The surface our binder covers is an exposed strand edge, flanked by loops and a short helix, on a translation elongation factor EFTu/EF1A C-terminal domain-containing protein from Bacillota.

Here is the target: MYPDIKARIKLNESRKGPVYSGYRPAHKIKNNYLTTGQHQYIGTDKLMPGEETLGTITFISPEHYPQTLTVGQRIEFSEGRTIVGEALVIDIYNELLKKNSSNQAKN

And here is the starting minibinder, 88 residues long: GLTITVKIKLAKHDGNWWAVVIIIDNDTGKTLIIDMLLPDDYLKGEDEEEDEEQYRNELKSYAGDDLDEDDIDEIIDKIRELVEELRQ

Predicted starting complex, target first:
Amino acid sequence: MYPDIKARIKLNESRKGPVYSGYRPAHKIKNNYLTTGQHQYIGTDKLMPGEETLGTITFISPEHYPQTLTVGQRIEFSEGRTIVGEALVIDIYNELLKKNSSNQAKN
Amino acid sequence: GLTITVKIKLAKHDGNWWAVVIIIDNDTGKTLIIDMLLPDDYLKGEDEEEDEEQYRNELKSYAGDDLDEDDIDEIIDKIRELVEELRQ
């Protein structure tokens, strides 16, 4: 599996119980857009409430929201209506998702 | 009338097949995309009831405020139809 981004992923203290690599919450990728994405945690397989760790996130359908992400962006993730955590974008591996100014004329 | 649009497709990503369910609120444009893994047994038409109960639970969890049970049944039926087409 080739991940789309690297992120610092934090699970809210209020969530009951840990999450494990393979967890697929909905991510607010931009205003009015929620999409599931799969977490893989680095150095551990488990993330406890209130903890944060480095991980990757893979999005299955990125063609629906191209050029939406920047390094340093905070992405809320949720289970239904309940926000359960936040991912701080550290790297963007999938260029399709990368927001940049080069959409203007190229040389 | 209906205030939502549901679009469903299959997508292959890194050796796995997924059902991609796109739910759009027609009044606001708010979009929810739910990607659900289609395991090999489901793709072969085996153990469908167990896998589809998982899909029902995921749809209820993410979109239960927007979809009623008839909507969910229709989505699952369409996914099965698409998988059957994929097998041919």

Every structure here, and every gain, loss or tie in binding, is a computational estimate rather than a measurement.

The binder's third strand pairs with that edge, its Thr31 and Ile33 making backbone hydrogen bonds to target Asn32, Leu34 and Thr36. Its first two strands meet target Ile60, Glu63 and His64, while its second helix faces target Arg24 and Arg81. Each variant is made from the best design so far, which we call the template, and is compared with it. Replacements are always in the binder.

As for Gly29Tyr+Glu58Trp, the binder ends up with far worse predicted binding. In the template, Gly29 on the third strand just grazes target Asn32, and Glu58 on the second helix forms a salt bridge with target Arg24. The variant cannot be placed reliably, so we have no new contacts to read. Losing the charge pair could be responsible, as could the added bulk at either site.

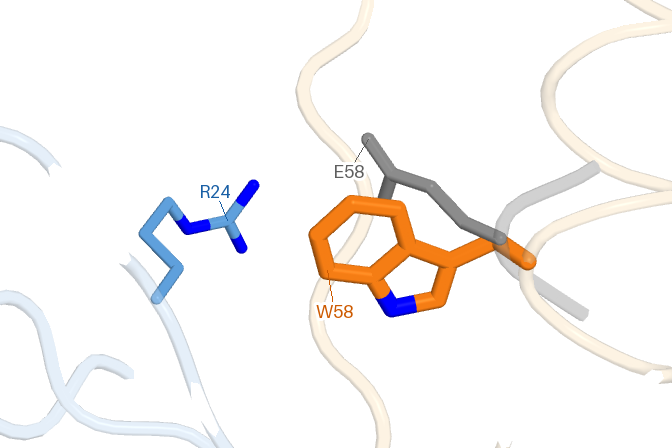
Glu58Trp beside target Arg24, with the old side chain in gray, the new one in orange and the target in blue. Only one of the repeated predictions is pictured each time, with dashes for its possible hydrogen bonds; only those that persist from model to model count as bonds in the text.

Asp35Glu+Asp65Tyr, when compared with the template, produces much looser modelled binding. Asp35, on the third strand, hydrogen-bonds to target Thr36 and Ser61, and Asp65, on the second helix, pairs with target Arg81. No dependable complex emerges. Glutamate may overreach the short aspartate's partners, and tyrosine gives up a charge, but we cannot separate the effects.

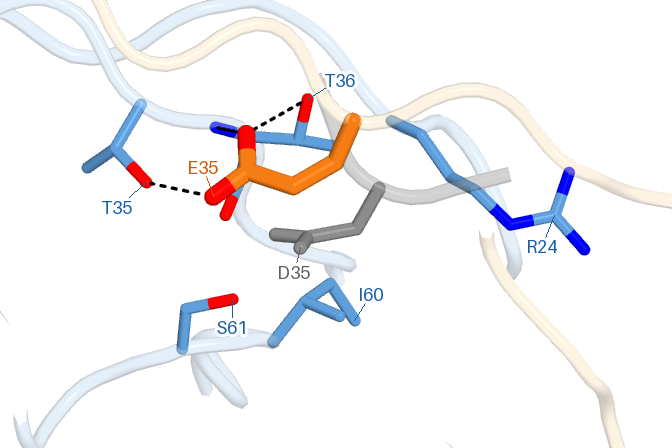
Asp35Glu among target Arg24, Thr35, Thr36, Ile60 and Ser61.

Here is the call for His13Glu: predicted binding is sharply down. His13, on the binder's first strand, rests against target Ile60, and with glutamate the binder's position becomes uncertain. A charged carboxylate is plausibly a poor substitute for a ring beside that hydrocarbon side chain.

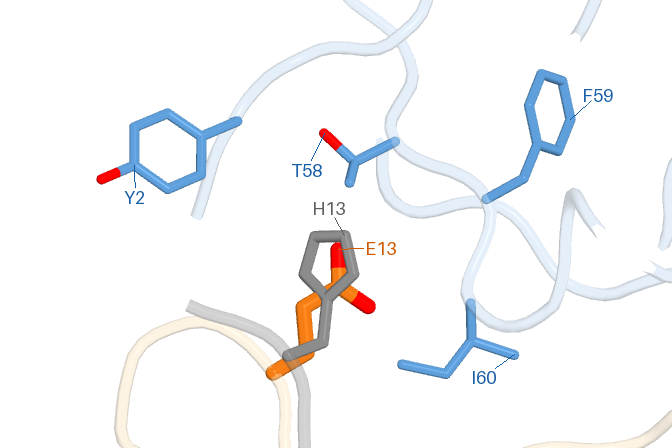
His13Glu with target Tyr2, Thr58, Phe59 and Ile60.

So, the Asp35Gln variant versus the template: they are predicted to bind about the same. Glutamine keeps the backbone hydrogen bonds to target Arg24 and Thr36, the side-chain bonds to Thr36 and Ser61, and the contact with Ile60. It adds a bond to target Thr35, while binder Ile22 loses touch with target His64. A neutral amide seems able to do this job, but without a gain we keep aspartate.

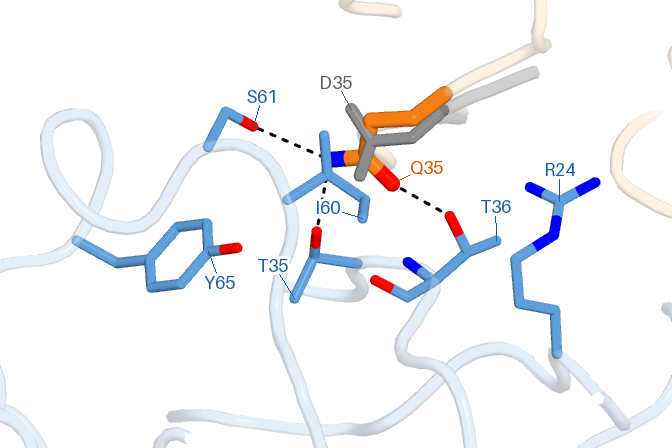
Asp35Gln with target Arg24, Thr35, Thr36, Ile60, Ser61 and Tyr65.

Of the two, the template and the His13Leu variant, the better predicted binder is the template, by far. Leucine might seem a natural partner for target Ile60, yet it yields no trustworthy arrangement. Since glutamate also fails, histidine's flat shape or its particular polarity may matter more than simple greasiness.

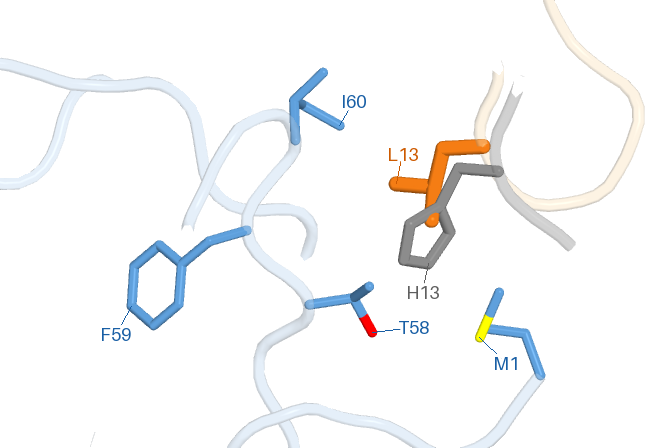
His13Leu with target Met1, Thr58, Phe59 and Ile60.

As for Ile22Val, the binder is expected to end up binding far worse. Ile22, on the second strand, leans on target His64, and trimming a single carbon leaves the docking unresolved. That contact alone hardly explains it, because the Asp35Gln variant loses it without penalty.

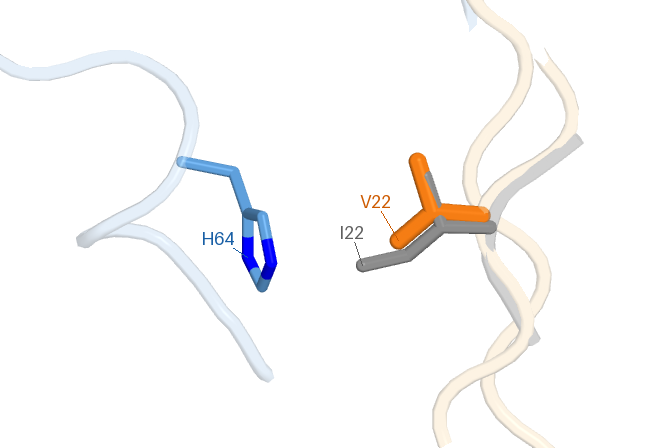
Ile22Val next to target His64.

Asp14Phe+Tyr62Phe, set against the template, produces far looser computed binding. Asp14, in a binder loop, hydrogen-bonds to the backbone of target Met1 and Tyr2. Tyr62, on the second helix, bonds to the backbone of target Arg24 and lies against Pro25, Ala26 and Thr36. Phenylalanine side chains cannot make those hydrogen bonds, which may be why no reliable complex appears.

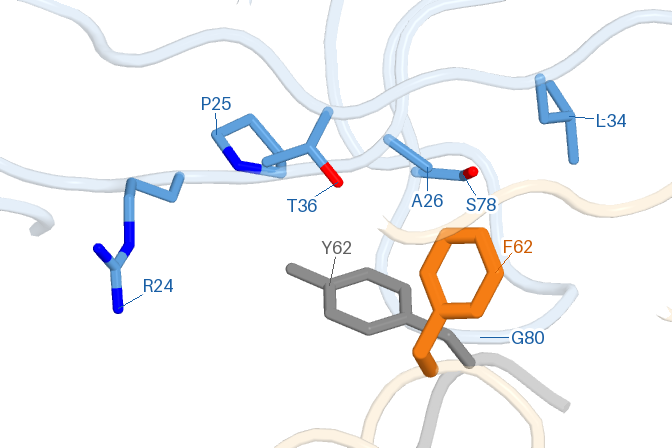
Tyr62Phe amid target residues including Arg24, Pro25, Ala26 and Thr36.

The call for Trp18Asn is that predicted binding is far down. Trp18 reaches from the binder's second strand to cover target Arg24 and Ile60. The variant's placement is uncertain, but a small, polar asparagine presumably cannot span the surface that the broad indole ring does.

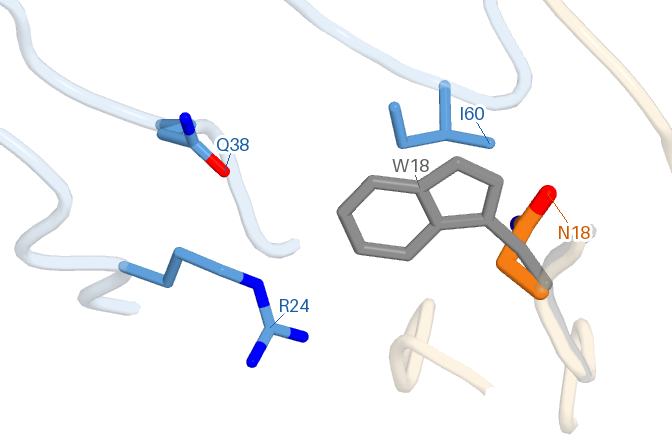
Trp18Asn laid onto the earlier design's pose, with target Arg24, Gln38 and Ile60.

So, Asp14Phe alone versus the template: the variant is modelled to bind much more weakly. Again there is no convincing docking. This replacement is damaging enough by itself, perhaps because it trades hydrogen bonds to the start of the target chain for an exposed greasy ring. The effect of Tyr62Phe remains unknown.

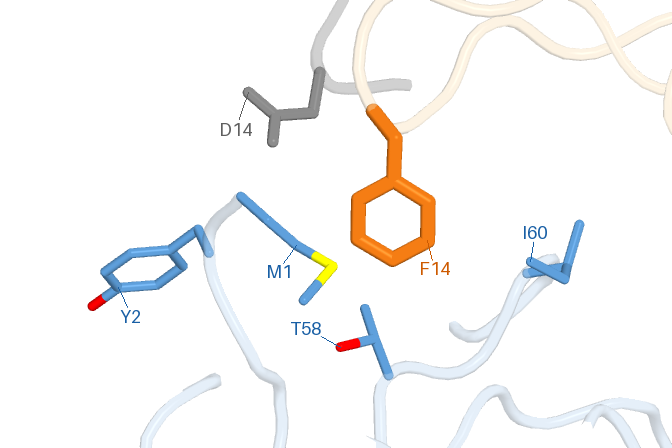
Asp14Phe with target Met1, Tyr2, Thr58 and Ile60.

Between the template and the Ile33Thr+Asp35Leu variant, the prediction strongly favors the template. Binder Ile33 nestles among target Tyr33, Thr35, His64 and Tyr65, while binder Asp35 engages the hydroxyls of target Thr36 and Ser61. The variant has no well-defined fit. Threonine offers less nonpolar surface and leucine has no polar group for those hydroxyls, so either could contribute.

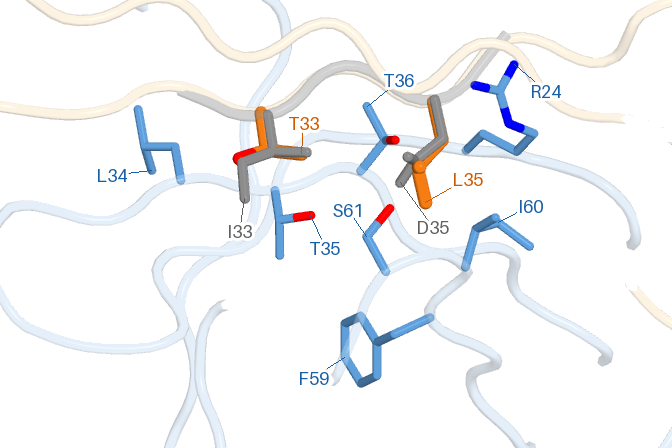
Ile33Thr+Asp35Leu laid onto the earlier design's pose, near target residues including Arg24, Thr35, Thr36 and Ser61.

As for His13Ile+Glu58Asp+Asp65Glu, computed binding ends up far worse. Both acids keep their charge but change their reach, which could upset the salt bridges to target Arg24 and Arg81, and the histidine against target Ile60 is removed again. Without a credible structure, we cannot divide the blame.

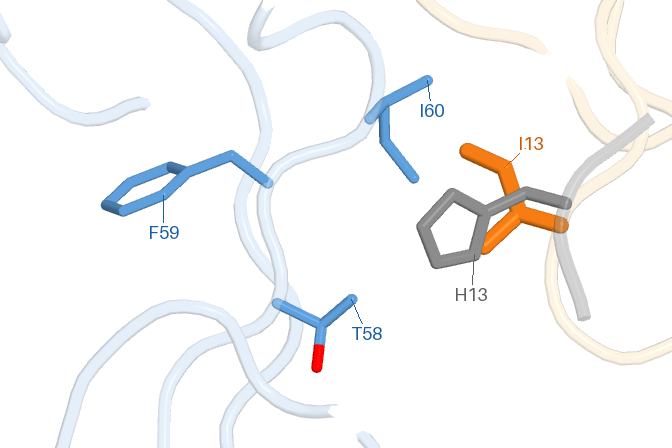
His13Ile with target Thr58, Phe59 and Ile60.

Ser61Leu in the binder, when compared with the template, produces much tighter predicted binding. The serine, on the second helix, only brushes target Gly80, whereas the leucine makes a backbone-to-backbone hydrogen bond with it. Elsewhere, binder Asp35 gains a salt bridge to target Arg24, and binder Ile22 leaves target His64. Because the Gly80 bond uses the main chain, leucine probably acts indirectly, perhaps by steadying the helix, which it favors more than serine does. This variant becomes the template.

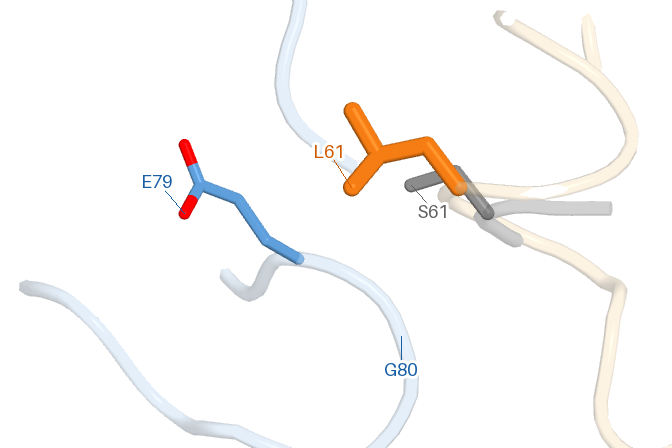
Ser61Leu beside target Glu79 and Gly80.

Here is the call for Trp18Gln: expected binding is steeply down. Glutamine still touches target Ile60 and adds a hydrogen bond to target Ser61, but no longer covers Arg24. The binder shifts, its Thr28 and Lys30 lose target Asn32, and its Asp35 loses the backbone bond to target Thr36. As with asparagine, an amide seems a poor trade for the large ring.

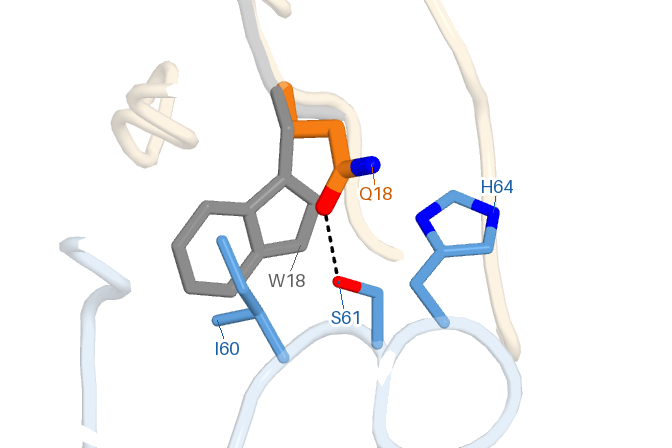
Trp18Gln, with the old binder laid onto the new pose, near target Ile60, Ser61 and His64.

So, Leu61His versus the template: the variant is predicted to bind far more weakly. Histidine lies against target Glu79 instead of bonding to Gly80, and the salt bridge from binder Asp35 to target Arg24 disappears. The interactions that arrived with leucine leave with it, suggesting that this position influences how the helix is seated.

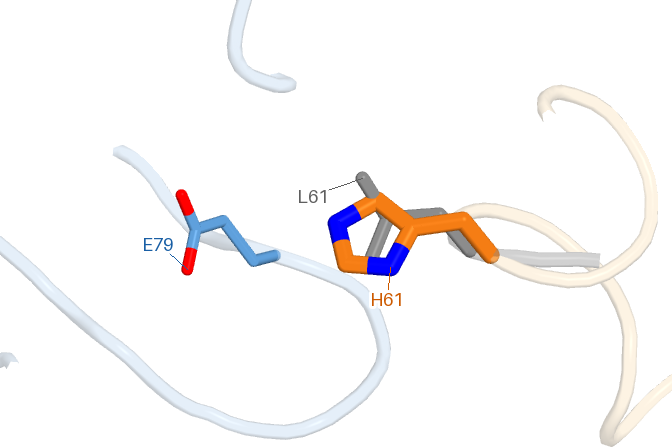
Leu61His next to target Glu79.

Of the template and the Lys30Phe+Leu32Ile variant, the better modelled binder is the variant. Both replacements are on the third strand. Lysine touches target Asn32, while phenylalanine reaches Leu34 as well, and position 32 contacts that same target leucine before and after. Better nonpolar cover of it is a reasonable explanation, though neither replacement is tested alone. We carry both forward.

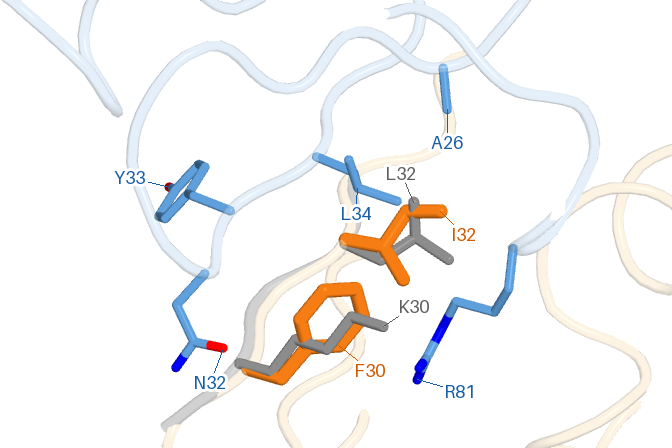
Lys30Phe+Leu32Ile with target Ala26, Asn32, Tyr33, Leu34 and Arg81.

As for Ala11Lys+Ile32Leu+Tyr62His, the binder ends up with better predicted binding. Ala11, on the first strand, has no lasting contact, but lysine reaches the backbone of target Ile60 and forms a salt bridge with Glu63. Position 32 returns to leucine, still against target Leu34. Binder His62 keeps tyrosine's bond to the backbone of target Arg24 and its contact with Pro25, and touches Thr36 in place of Glu79. The lysine is a tempting explanation, but the gain belongs to the set, which becomes our template.

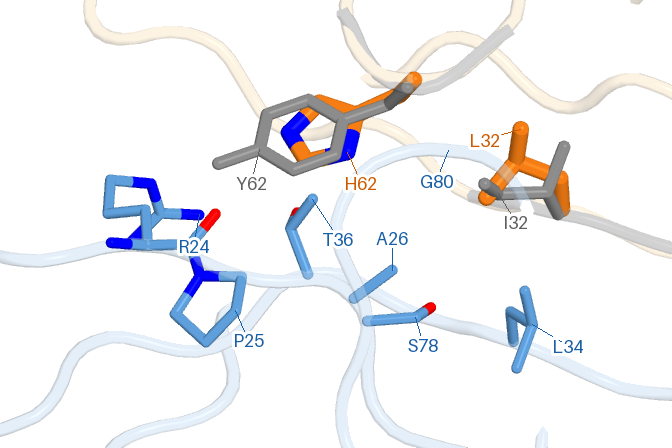
Tyr62His and Ile32Leu near target residues including Arg24, Pro25, Leu34 and Thr36.

Phe30Gly, compared with the template, produces roughly equivalent computed binding. Glycine gives up target Leu34 and scarcely reaches Asn32. Binder Thr28 also loses its bond to target Asn32, and binder Asp66 its salt bridge to target Arg81. These contacts appear dispensable here, which cautions against crediting phenylalanine for the earlier gain. The template keeps Phe30.

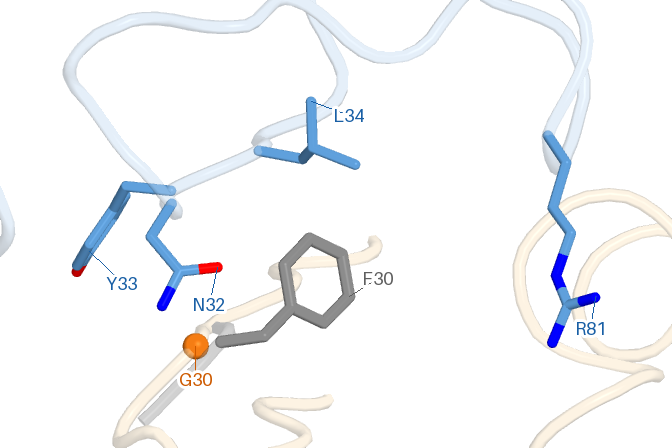
Phe30Gly with target Asn32, Tyr33, Leu34 and Arg81.

The call for Lys9Glu+Ile33Thr is that predicted binding is essentially flat. On the first strand, Lys9's salt bridge to target Glu63 gives way to neighboring like charges, though a hydrogen bond to target His64 survives. Binder Thr33 keeps the strand pairing and hydrogen-bonds to target Tyr33, but loses His64 and Tyr65. New contacts from binder Val20 and Ile22, to target Ser61 and His64 respectively, may compensate. This hints that Asp35Leu was the trouble in the earlier pair, though the background differs. The template stays.

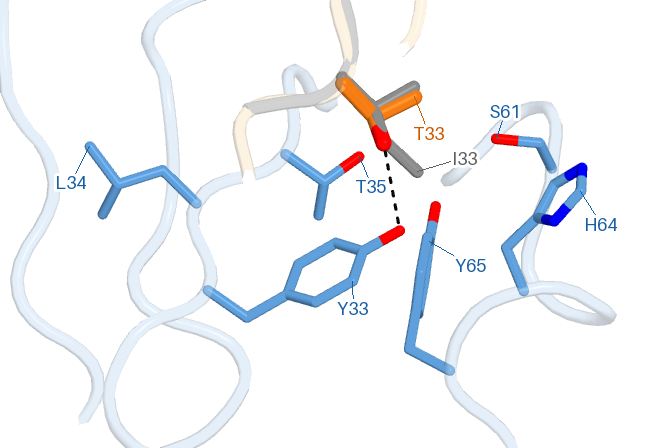
Ile33Thr with target Tyr33, Leu34, Thr35, Ser61, His64 and Tyr65.

Of the two, the template and the Leu32Val+Leu61Lys variant, neither is predicted to be clearly the better binder. Valine still meets target Leu34, and lysine preserves the backbone bond to target Gly80. Binder Ile22 regains target His64, while binder His62 loses its bond to target Arg24. Lysine, like leucine, is comfortable in a helix, which fits an indirect role for position 61. Neither replacement is kept.

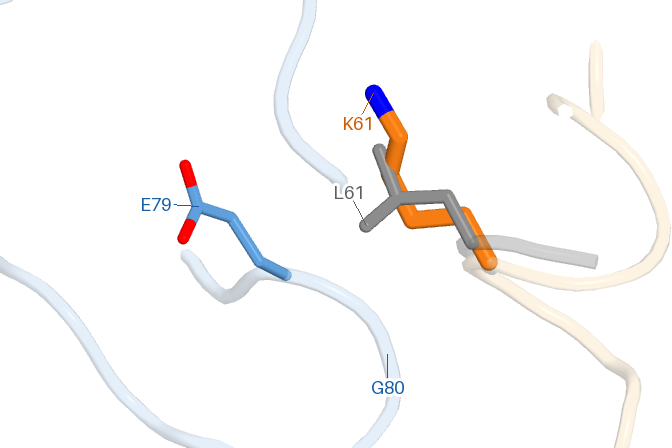
Leu61Lys beside target Glu79 and Gly80.

The best design overall therefore carries Ala11Lys+Lys30Phe+Ser61Leu+Tyr62His. It is predicted to bind far better than the start, with a confidently modelled interface.

Here is its sequence: GLTITVKIKLKKHDGNWWAVVIIIDNDTGFTLIIDMLLPDDYLKGEDEEEDEEQYRNELKLHAGDDLDEDDIDEIIDKIRELVEELRQ

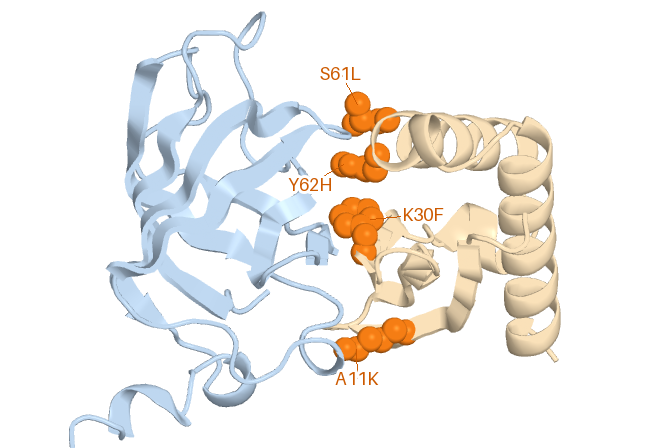
The whole final complex, with the target in pale blue, the binder in pale orange and the side chains that differ from the start as orange spheres.

What does this target want, then? The predictions favor a binder strand paired with its exposed edge through positions 31 and 33, followed at 35 by a hydrogen-bonding side chain, aspartate or glutamine, for target Thr36 and Ser61. Around target Ile60 they favor the rings of binder His13 and Trp18, the latter also covering target Arg24. At binder position 61 they favor a helix-friendly residue, leucine or perhaps lysine, whose backbone meets target Gly80. The best combination also has Lys11 reaching target Glu63, and a polar ring at 62 bonding to the backbone of target Arg24.

There appears to be more freedom at binder positions 9, 30 and 33, and among branched nonpolar residues at 32. The predictions argue against glutamate or leucine at 13, phenylalanine at 14, amides at 18, valine at 22 and histidine at 61, although Asp14 and Ile22 make no steady target contact in the final model. They also suggest caution with the binder's acids at 58 and 65, which are changed only alongside other positions, each time with a large predicted loss.